Q: The target is a PilZ domain-containing protein from Acidobacteriota, with this sequence: MNDSNSRATSEASQRPRSPRVPVEFDLQVEGKDIHGNAFNQSGKATKISRGGATIIVDVEMKLGSVVKLVPPFGSKLDAEVNGSWTDDLDGQRRIGVKLLNADGWFAD

The binder is a nanobody that starts as: EVQLVESGGGLVQPGGSLRLSCAASGFPSDTDFIIGWVRRAPGKGEELVARYMTALDFTSYADSVKGRFTISADISKNTAYLQMNSLRVEDTAVYYCAKVVLRIVPSGKSKIYWGQGTLVTVSS

Folding the sequences together gives this model.
């Protein structure tokens, strides 16, 4: 076990730690699915931070895909998918996203 | 029963001030929310004027009102406010407050609750 410094540990320590708060609100998500087909459907944000969100949306997408989000009281925003998984407890597909700019999200 | 009731509208001269209130009842007091002020002027669509999101302590304003309007809230009174200064004729509109509760619920969809609106008329 020891090569001592695992690469995963080093990468985890470099990632910014943004506080994530549990929420629940609907927002529109537009993008392309894993087959390249356009979609536009309602998703549900379950966690948010100044720079990102976790969203339940029943669409399979590639990491690195850019989607557009329309939050409550908000304009269409660009976000990059940086995570995709299905939660074991409810079986629902989630994406993690990072906002590509703060304008119109819940940060300036 | 959940209600939002706006008050504080009226007739005011250009350059004047008004303070709108949005009293909320029936909402959970320990839950984050987004509150917004939306206005609808005659012959125009809806414009988001201001919003406040408690979960991230974030406030934003439409460019048309920046520096003149201030949103605030008194959590102990379940009331949000819109202080409107340096009013102009183009601020004439019906002003609605709206609220989204940011609660994790076992089932169901999030919902935007709307008030009935309060008229603001800015006229010389």
């Amino acid at each position: 076990m020891n090569d001592s410094n695992s690469r995963a540990t080093s990468e985890a320590s470099q990632r910014p730690r943004s506080p994530r708060v549990p929420v629940e609100f609907d927002l529109q998500v537009e993008g392309k699915d894993i087959h390249g087909n356009a979609f536009n459907q309602s998703g549900k944000a379950t966690k948010i931070s100044r720079g990102g969100a976790t969203i339940i949306v029943d669409v399979e997408m590639k990491l690195g895909s850019v989607v557009k989000l329309v939050p409550p009281f908000g304009s269409k925003l660009d976000a990059e998918v940086n995570g995709s998984w299905t939660d074991d407890l409810d079986g629902q597909r989630r994406i993690g996203v990072k906002l590509l700019n703060a304008d119109g999200w819940f940060a300036d | 029963e959940v209600q939002l009731v706006e008050s504080g509208g009226g007739l005011v001269q250009p350059g004047g001030s008004l303070r709108l209130s949005c009293a909320a009842s029936g909402f959970p007091s320990d839950t984050d929310f987004i509150i917004g002020w939306v206005r609808r002027a005659p012959g125009k669509g809806e414009e988001l004027v201001a919003r406040y999101m408690t979960a991230l302590d974030f406030t934003s304003y439409a460019d048309s009102v920046k520096g003149r309007f201030t949103i605030s809230a008194d959590i102990s009174k379940n009331t949000a406010y819109l202080q409107m200064n340096s009013l102009r004729v183009e601020d004439t509109a019906v002003y609605y407050c709206a609220k989204v509760v940011l609660r994790i619920v076992p089932s169901g969809k999030s919902k935007i609750y709307w008030g009935q609106g309060t008229l603001v008329t800015v006229s010389s």

Where on the target does it sit?

A: Over a hydrophobic patch around target F73 and F106, and along target E24, F25 and D26, which run into a strand. Every structure and binding outcome here comes from prediction, not measurement. Numbering is sequential along each chain, not by an antibody scheme, and swaps are always in the binder.

Q: Binder L56, in CDR2, lies against target I48, S49 and F106, and L102, in CDR3, against target V23 and F25. Is L56Q+L102Q likely to reinforce the interaction?

A: No, it likely undermines it. The mutant has no reliable pose. Polar glutamines probably suit these greasy surfaces poorly, though either swap could be responsible.

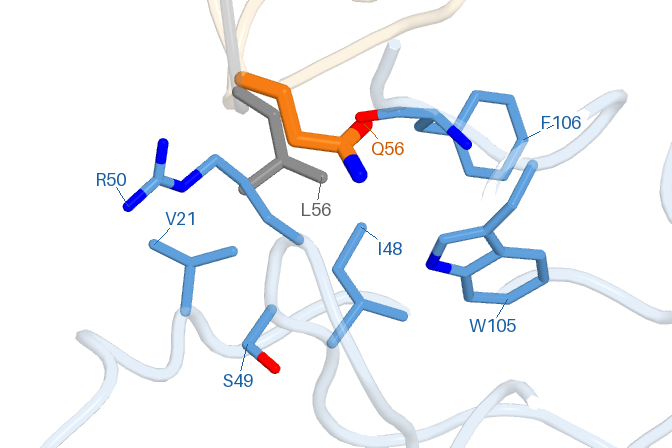
L56Q overlaid on the earlier pose near target I48, S49 and F106, with the old side chain gray, the new one orange and target residues blue. The close-ups each come from a single predicted structure, whose polar contacts are dashed; the discussion ignores those that don't recur across predictions.

Q: Binder A55 grazes target V21 and V23, I104 grazes target P22 through E24, and S110 touches target F25 and hydrogen-bonds to the target's D26 backbone. Would A55V+I104P+S110T bind any differently from the start?

A: Essentially no differently, as predicted, so the start remains the working design. V55 settles against target V21 and V23, and T110 adds a backbone bond to target D26, but P104 has no steady contact and binder L56 and L102 lose some packing. Gains and losses may cancel.

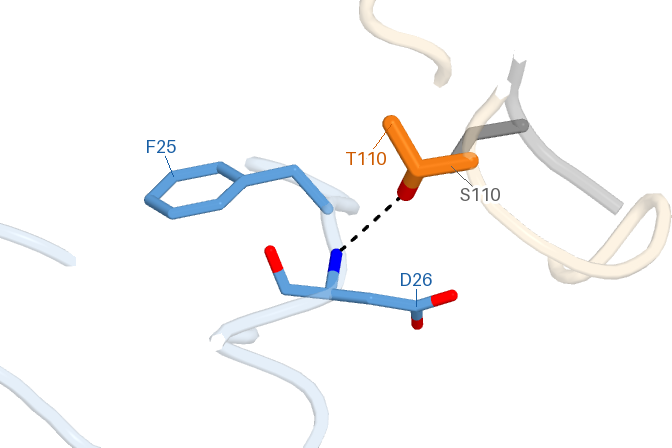
S110T beside target F25 and D26, with the old binder overlaid on the new pose.

Q: Binder F58 rests on target F106, A107 and D108, and S110 sits by target F25 and D26. Would F58L+S110T help or hurt?

A: It is predicted to help greatly, and becomes the working design. L58 keeps only target F106, while T110 bonds to target D26 and reaches target P72. Binder L102 gains a backbone bond with target E24, and binder R51 now pairs with target D108. The smaller leucine may let the interface settle, but neither swap appears alone.

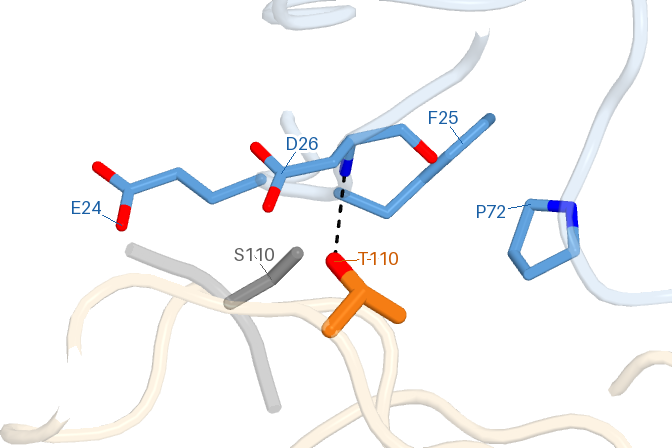
S110T with target E24, F25, D26 and P72.

Q: Binder R51 hydrogen-bonds to the backbone of target F73 and F106 and forms a salt bridge with target D108. Binder M53 touches both phenylalanines, and L58 the latter. How does R51Y+M53Y+L58D change affinity?

A: The predicted affinity drops sharply, with no dependable pose. Tyrosine cannot supply the salt bridge, and aspartate puts charge against an aromatic ring, so several causes are plausible.

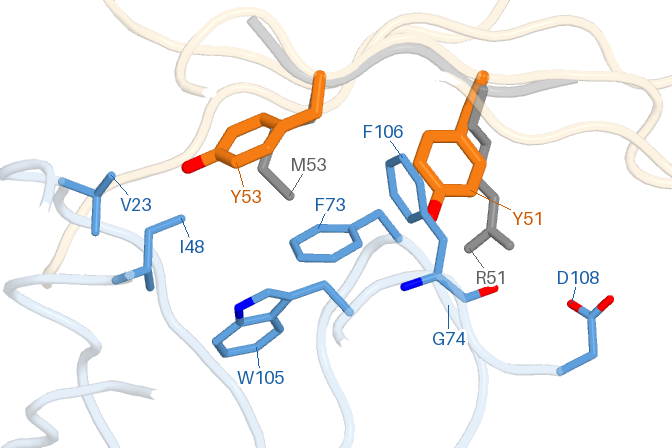
R51Y+M53Y overlaid on the earlier pose near target F73, F106 and D108.

Q: Binder I104 pairs backbones with target E24 and touches target K44, while R51 holds the aromatic patch. Is R51V+I104K likely to strengthen the interaction?

A: No, it is expected to weaken it severely. No clear binding arrangement emerges. Valine lacks arginine's reach and hydrogen-bond donors, and the new lysine may be repelled by target K44.

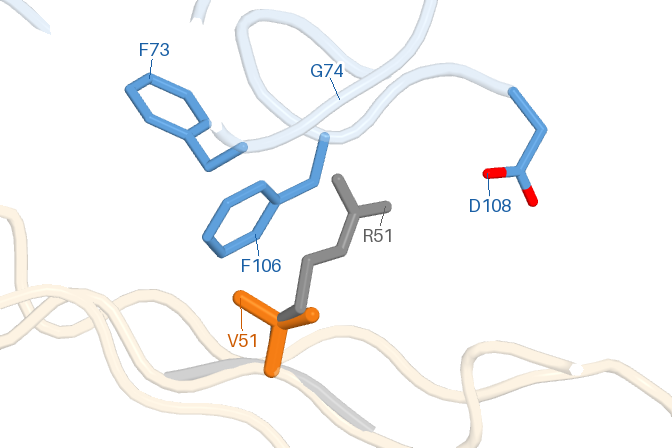
R51V overlaid on the earlier pose near target F73, F106 and D108.

Q: Binder L56 lies on target I48 and S49, its backbone bonding to target R50. Would changing it along with the salt-bridging R51, in R51W+L56E, alter binding?

A: Yes, modelled binding is far weaker, and the placement is uncertain. Tryptophan suits aromatic neighbours in principle, but probably cannot replace arginine's polar bonds. Glutamate may also sit badly on target I48.

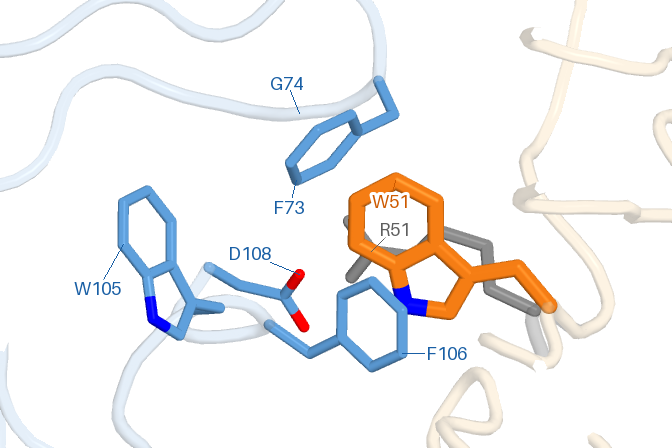
R51W overlaid on the earlier pose near target F73, W105, F106 and D108.

Q: Binder T59 brushes target F106, L56 covers target I48, and L102 meets target V23 and F25 while bonding to target E24. Would L56K+T59S+L102I help or hurt?

A: It is predicted to hurt badly, leaving no trustworthy pose. Lysine brings charge to a hydrophobic contact, and isoleucine's branching near the backbone could disturb the CDR3 fit.

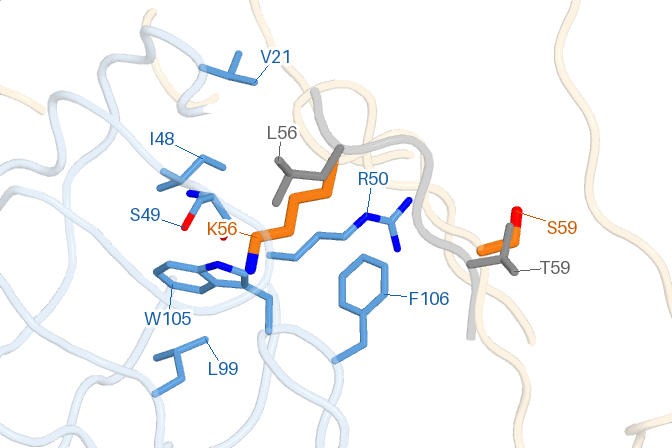
L56K+T59S overlaid on the earlier pose near target I48, R50 and F106.

Q: Binder L102 and R103 both pair backbones with target E24, and G108 skims target D26. What does L102G+R103Y+G108V do to affinity?

A: Predicted affinity falls steeply, and the new contacts cannot be trusted. Glycine removes the leucine's packing, while valine may restrict a loop shape that G108 allows.

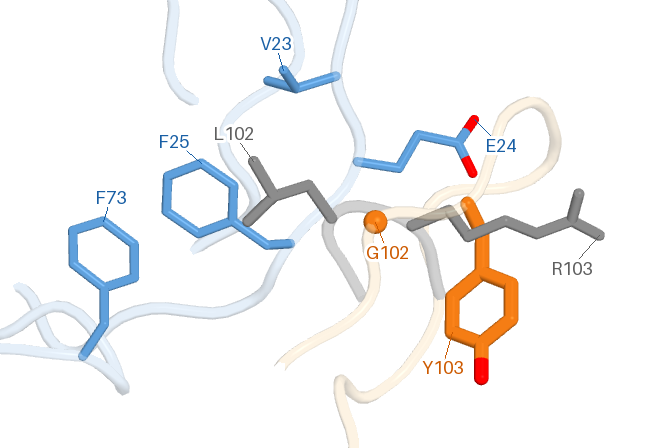
L102G+R103Y overlaid on the earlier pose near target V23, E24 and F25.

Q: Binder I34, in CDR1, touches target F73, and L102 and R103 run along target E24. Is I34L+L102F+R103L likely to reinforce the interaction?

A: No, the prediction is much worse, without a settled pose. All three replacements are hydrophobic, which suggests that greasiness is not enough and shape matters too.

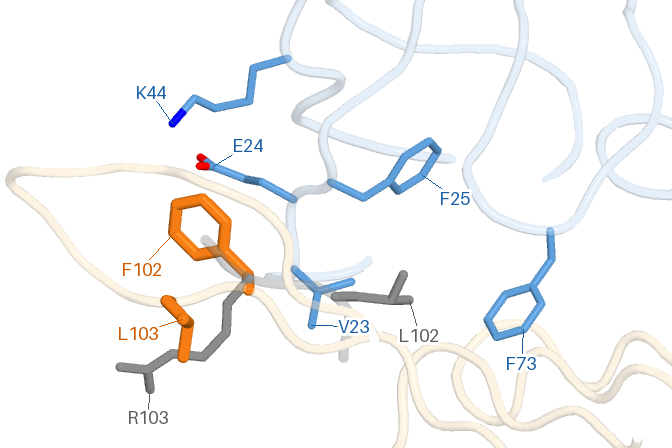
L102F+R103L with target V23, E24, F25 and F73.

Q: Binder R51 and L58 both touch target F106, and the arginine pairs with target D108. Would R51E+L58Q bind differently from the working design?

A: Yes, far more weakly by prediction, with no convincing placement. Glutamate would face a like charge at target D108, and glutamine makes a poorer partner for an aromatic ring.

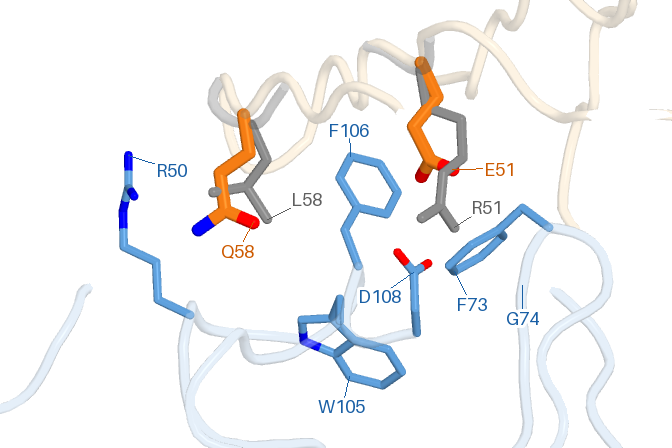
R51E+L58Q overlaid on the earlier pose near target F73, F106 and D108.

Q: Binder D32 only grazes target V21, while R103 and I104 bond to the target's E24 backbone. Would D32Y+R103P+I104R help or hurt?

A: It is expected to hurt a great deal. The pose shifts: Y32 meets target P22 and V23, and P103 touches target E24, but R104 has no steady contact. Binder positions 102 to 104 all lose their backbone pairing, perhaps partly because proline lacks an amide hydrogen and constrains the chain.

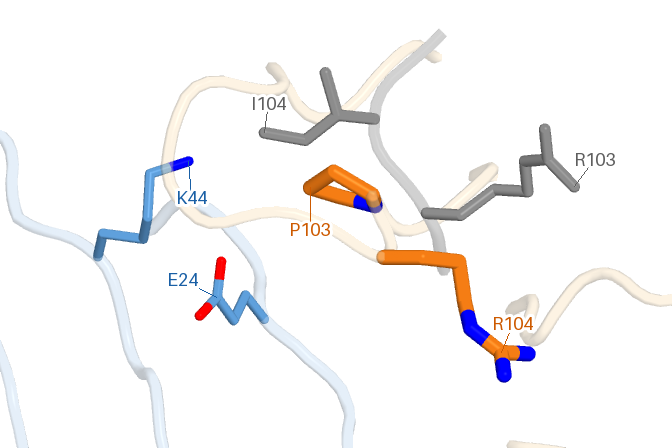
R103P+I104R near target E24 and K44, with the old binder overlaid on the new pose.

Q: Binder A55 touches target V21, and T110 bonds to target D26 and leans on target P72. How does A55G+T110G change affinity?

A: It lowers predicted affinity greatly, and no pose is reliable. Glycines strip away both side chains' contacts and probably loosen the loops.

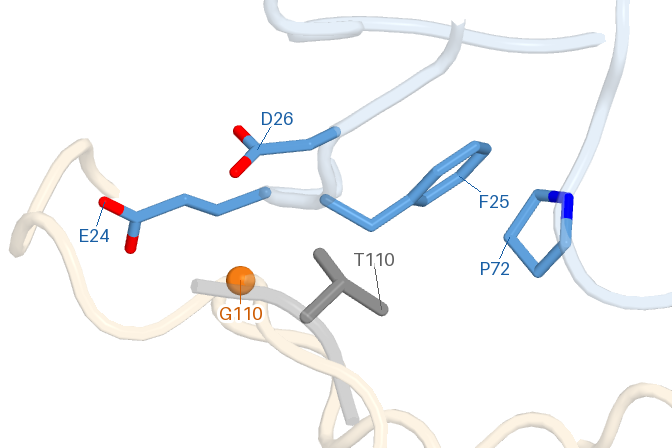
T110G with target F25, D26 and P72.

Q: Binder I104 contacts target E24 and K44, whereas binder V105 and P106 have no steady partner. Is I104V+V105G+P106L likely to reinforce the interaction?

A: Yes, it is predicted to, and this becomes the working design. V104 keeps the backbone pairing, G105's backbone bonds to target E24 and K44, and binder G108 also bonds to that lysine. L106 makes only glancing contacts, and binder R103 loses its backbone bond. A more flexible loop tip may present its backbone better, though no single swap can be credited.

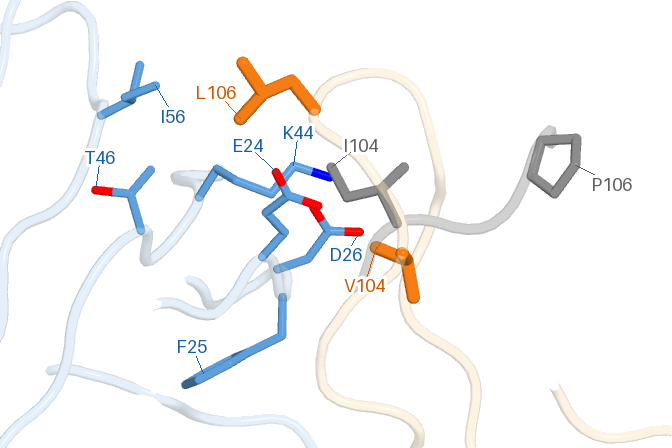
I104V+P106L with target E24, K44, T46 and I56.

Q: Binder G108 now bonds to target K44, and R51 still holds target F73, F106 and D108. Would R51I+G108D bind any differently?

A: Yes, computed binding is much weaker, with no clear pose. Isoleucine cannot make arginine's polar bonds, and aspartate may distort the loop despite the attractive lysine nearby.

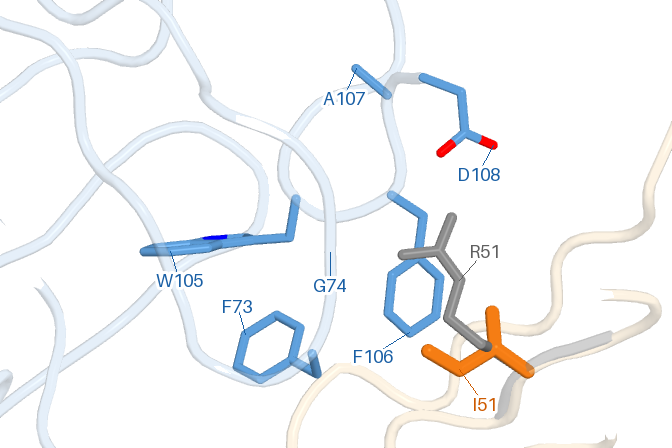
R51I overlaid on the earlier pose near target F73, F106 and D108.

Q: Binder D32 skims target V21, and L102 bonds to target E24 and rests on target F25. Would D32W+L102G help or hurt?

A: It hurts greatly in the prediction. W32 reaches target V23 and E24, but G102 has no steady contact, the pose shifts, and binder R51 loses its salt bridge. Either the missing leucine or the bulky tryptophan could be displacing the binder.

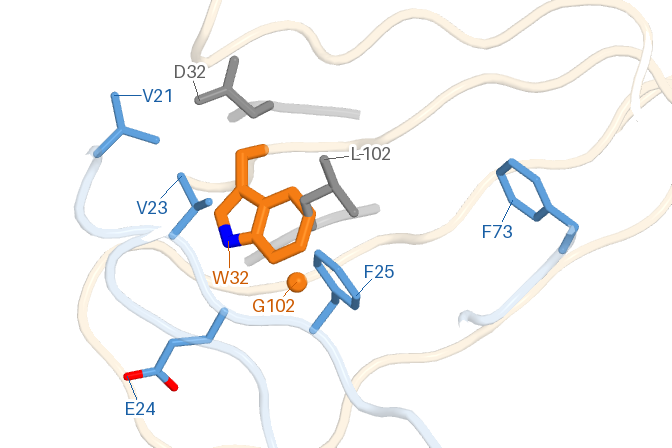
D32W+L102G with target V21, V23, E24 and F25.

Q: Binder T59 brushes target F106, G105 bonds to target E24 and K44, and T110 contacts target D26 and P72. How does T59R+G105S+T110S change affinity?

A: Expected affinity is far lower. R59 still only brushes the target, S105 loses the glycine's bonds, and S110 keeps target D26 but trades target P72 for F25. The loop may need glycine's flexibility, threonine's methyl group, or both.

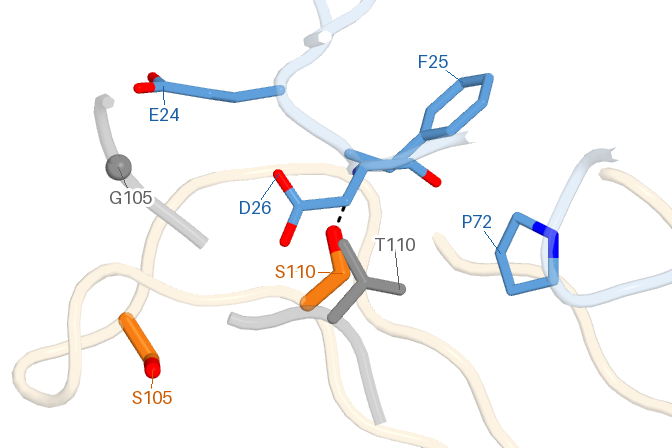
G105S+T110S with target E24, F25, D26 and P72.

Q: Binder I34 touches target F73, and binder V101 has no steady contact. Is I34V+V101P likely to reinforce the interaction?

A: Yes, the prediction improves, and both swaps join the working design. V34 meets target F73 and F106, while P101 just grazes target F25. Binder L58, V100 and L102 gain target W105, P72 and F73 respectively, though G105 loses its bond to target E24. Proline may brace CDR3, or the smaller valine may allow a closer fit.

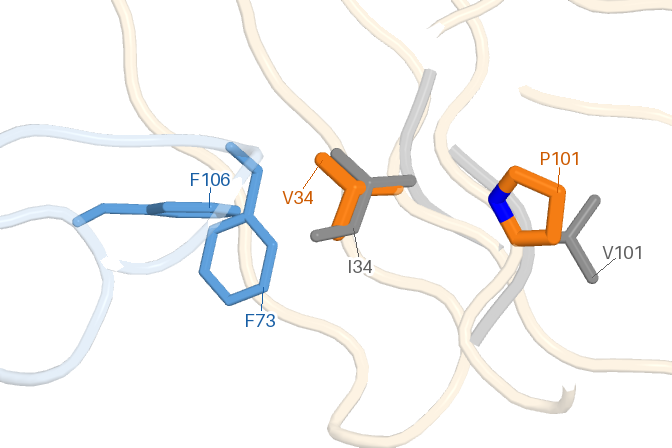
I34V+V101P with target F73 and F106.

Q: Which design ranks best overall?

A: That one, carrying I34V+F58L+V101P+I104V+V105G+P106L+S110T. It has a confidently modelled interface and is predicted to bind far better than the start. Its sequence is: EVQLVESGGGLVQPGGSLRLSCAASGFPSDTDFVIGWVRRAPGKGEELVARYMTALDLTSYADSVKGRFTISADISKNTAYLQMNSLRVEDTAVYYCAKVPLRVGLSGKTKIYWGQGTLVTVSS

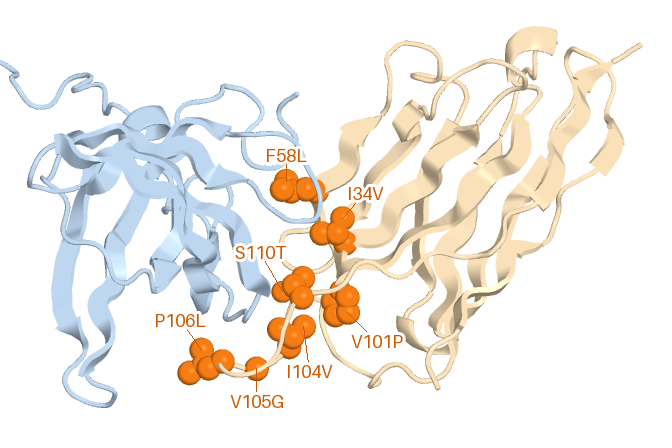
The whole final complex, target pale blue and binder pale orange, with side chains that differ from the start as orange spheres.

Q: What does this target want from a binder?

A: The predictions favor arginine at binder position 51, bonding to the backbone of target F73 and F106 and pairing with target D108. Around it they favor moderately sized hydrophobic side chains: binder V34, M53 and L58 on the aromatic patch, and L56 on target I48.

In CDR3, they favor leucine at 102 against target F25 and F73, with proline before it, and backbone pairing from 102 and 104 to target E24. Glycines at 105 and 108 offer their backbones to target K44, and threonine at 110 holds target D26 and P72.

They disfavor replacing binder R51 or L102, putting polar or charged side chains at 56 or 58, and breaking the CDR3 backbone pairing. Since every mutant combines swaps, each of these preferences is an inference.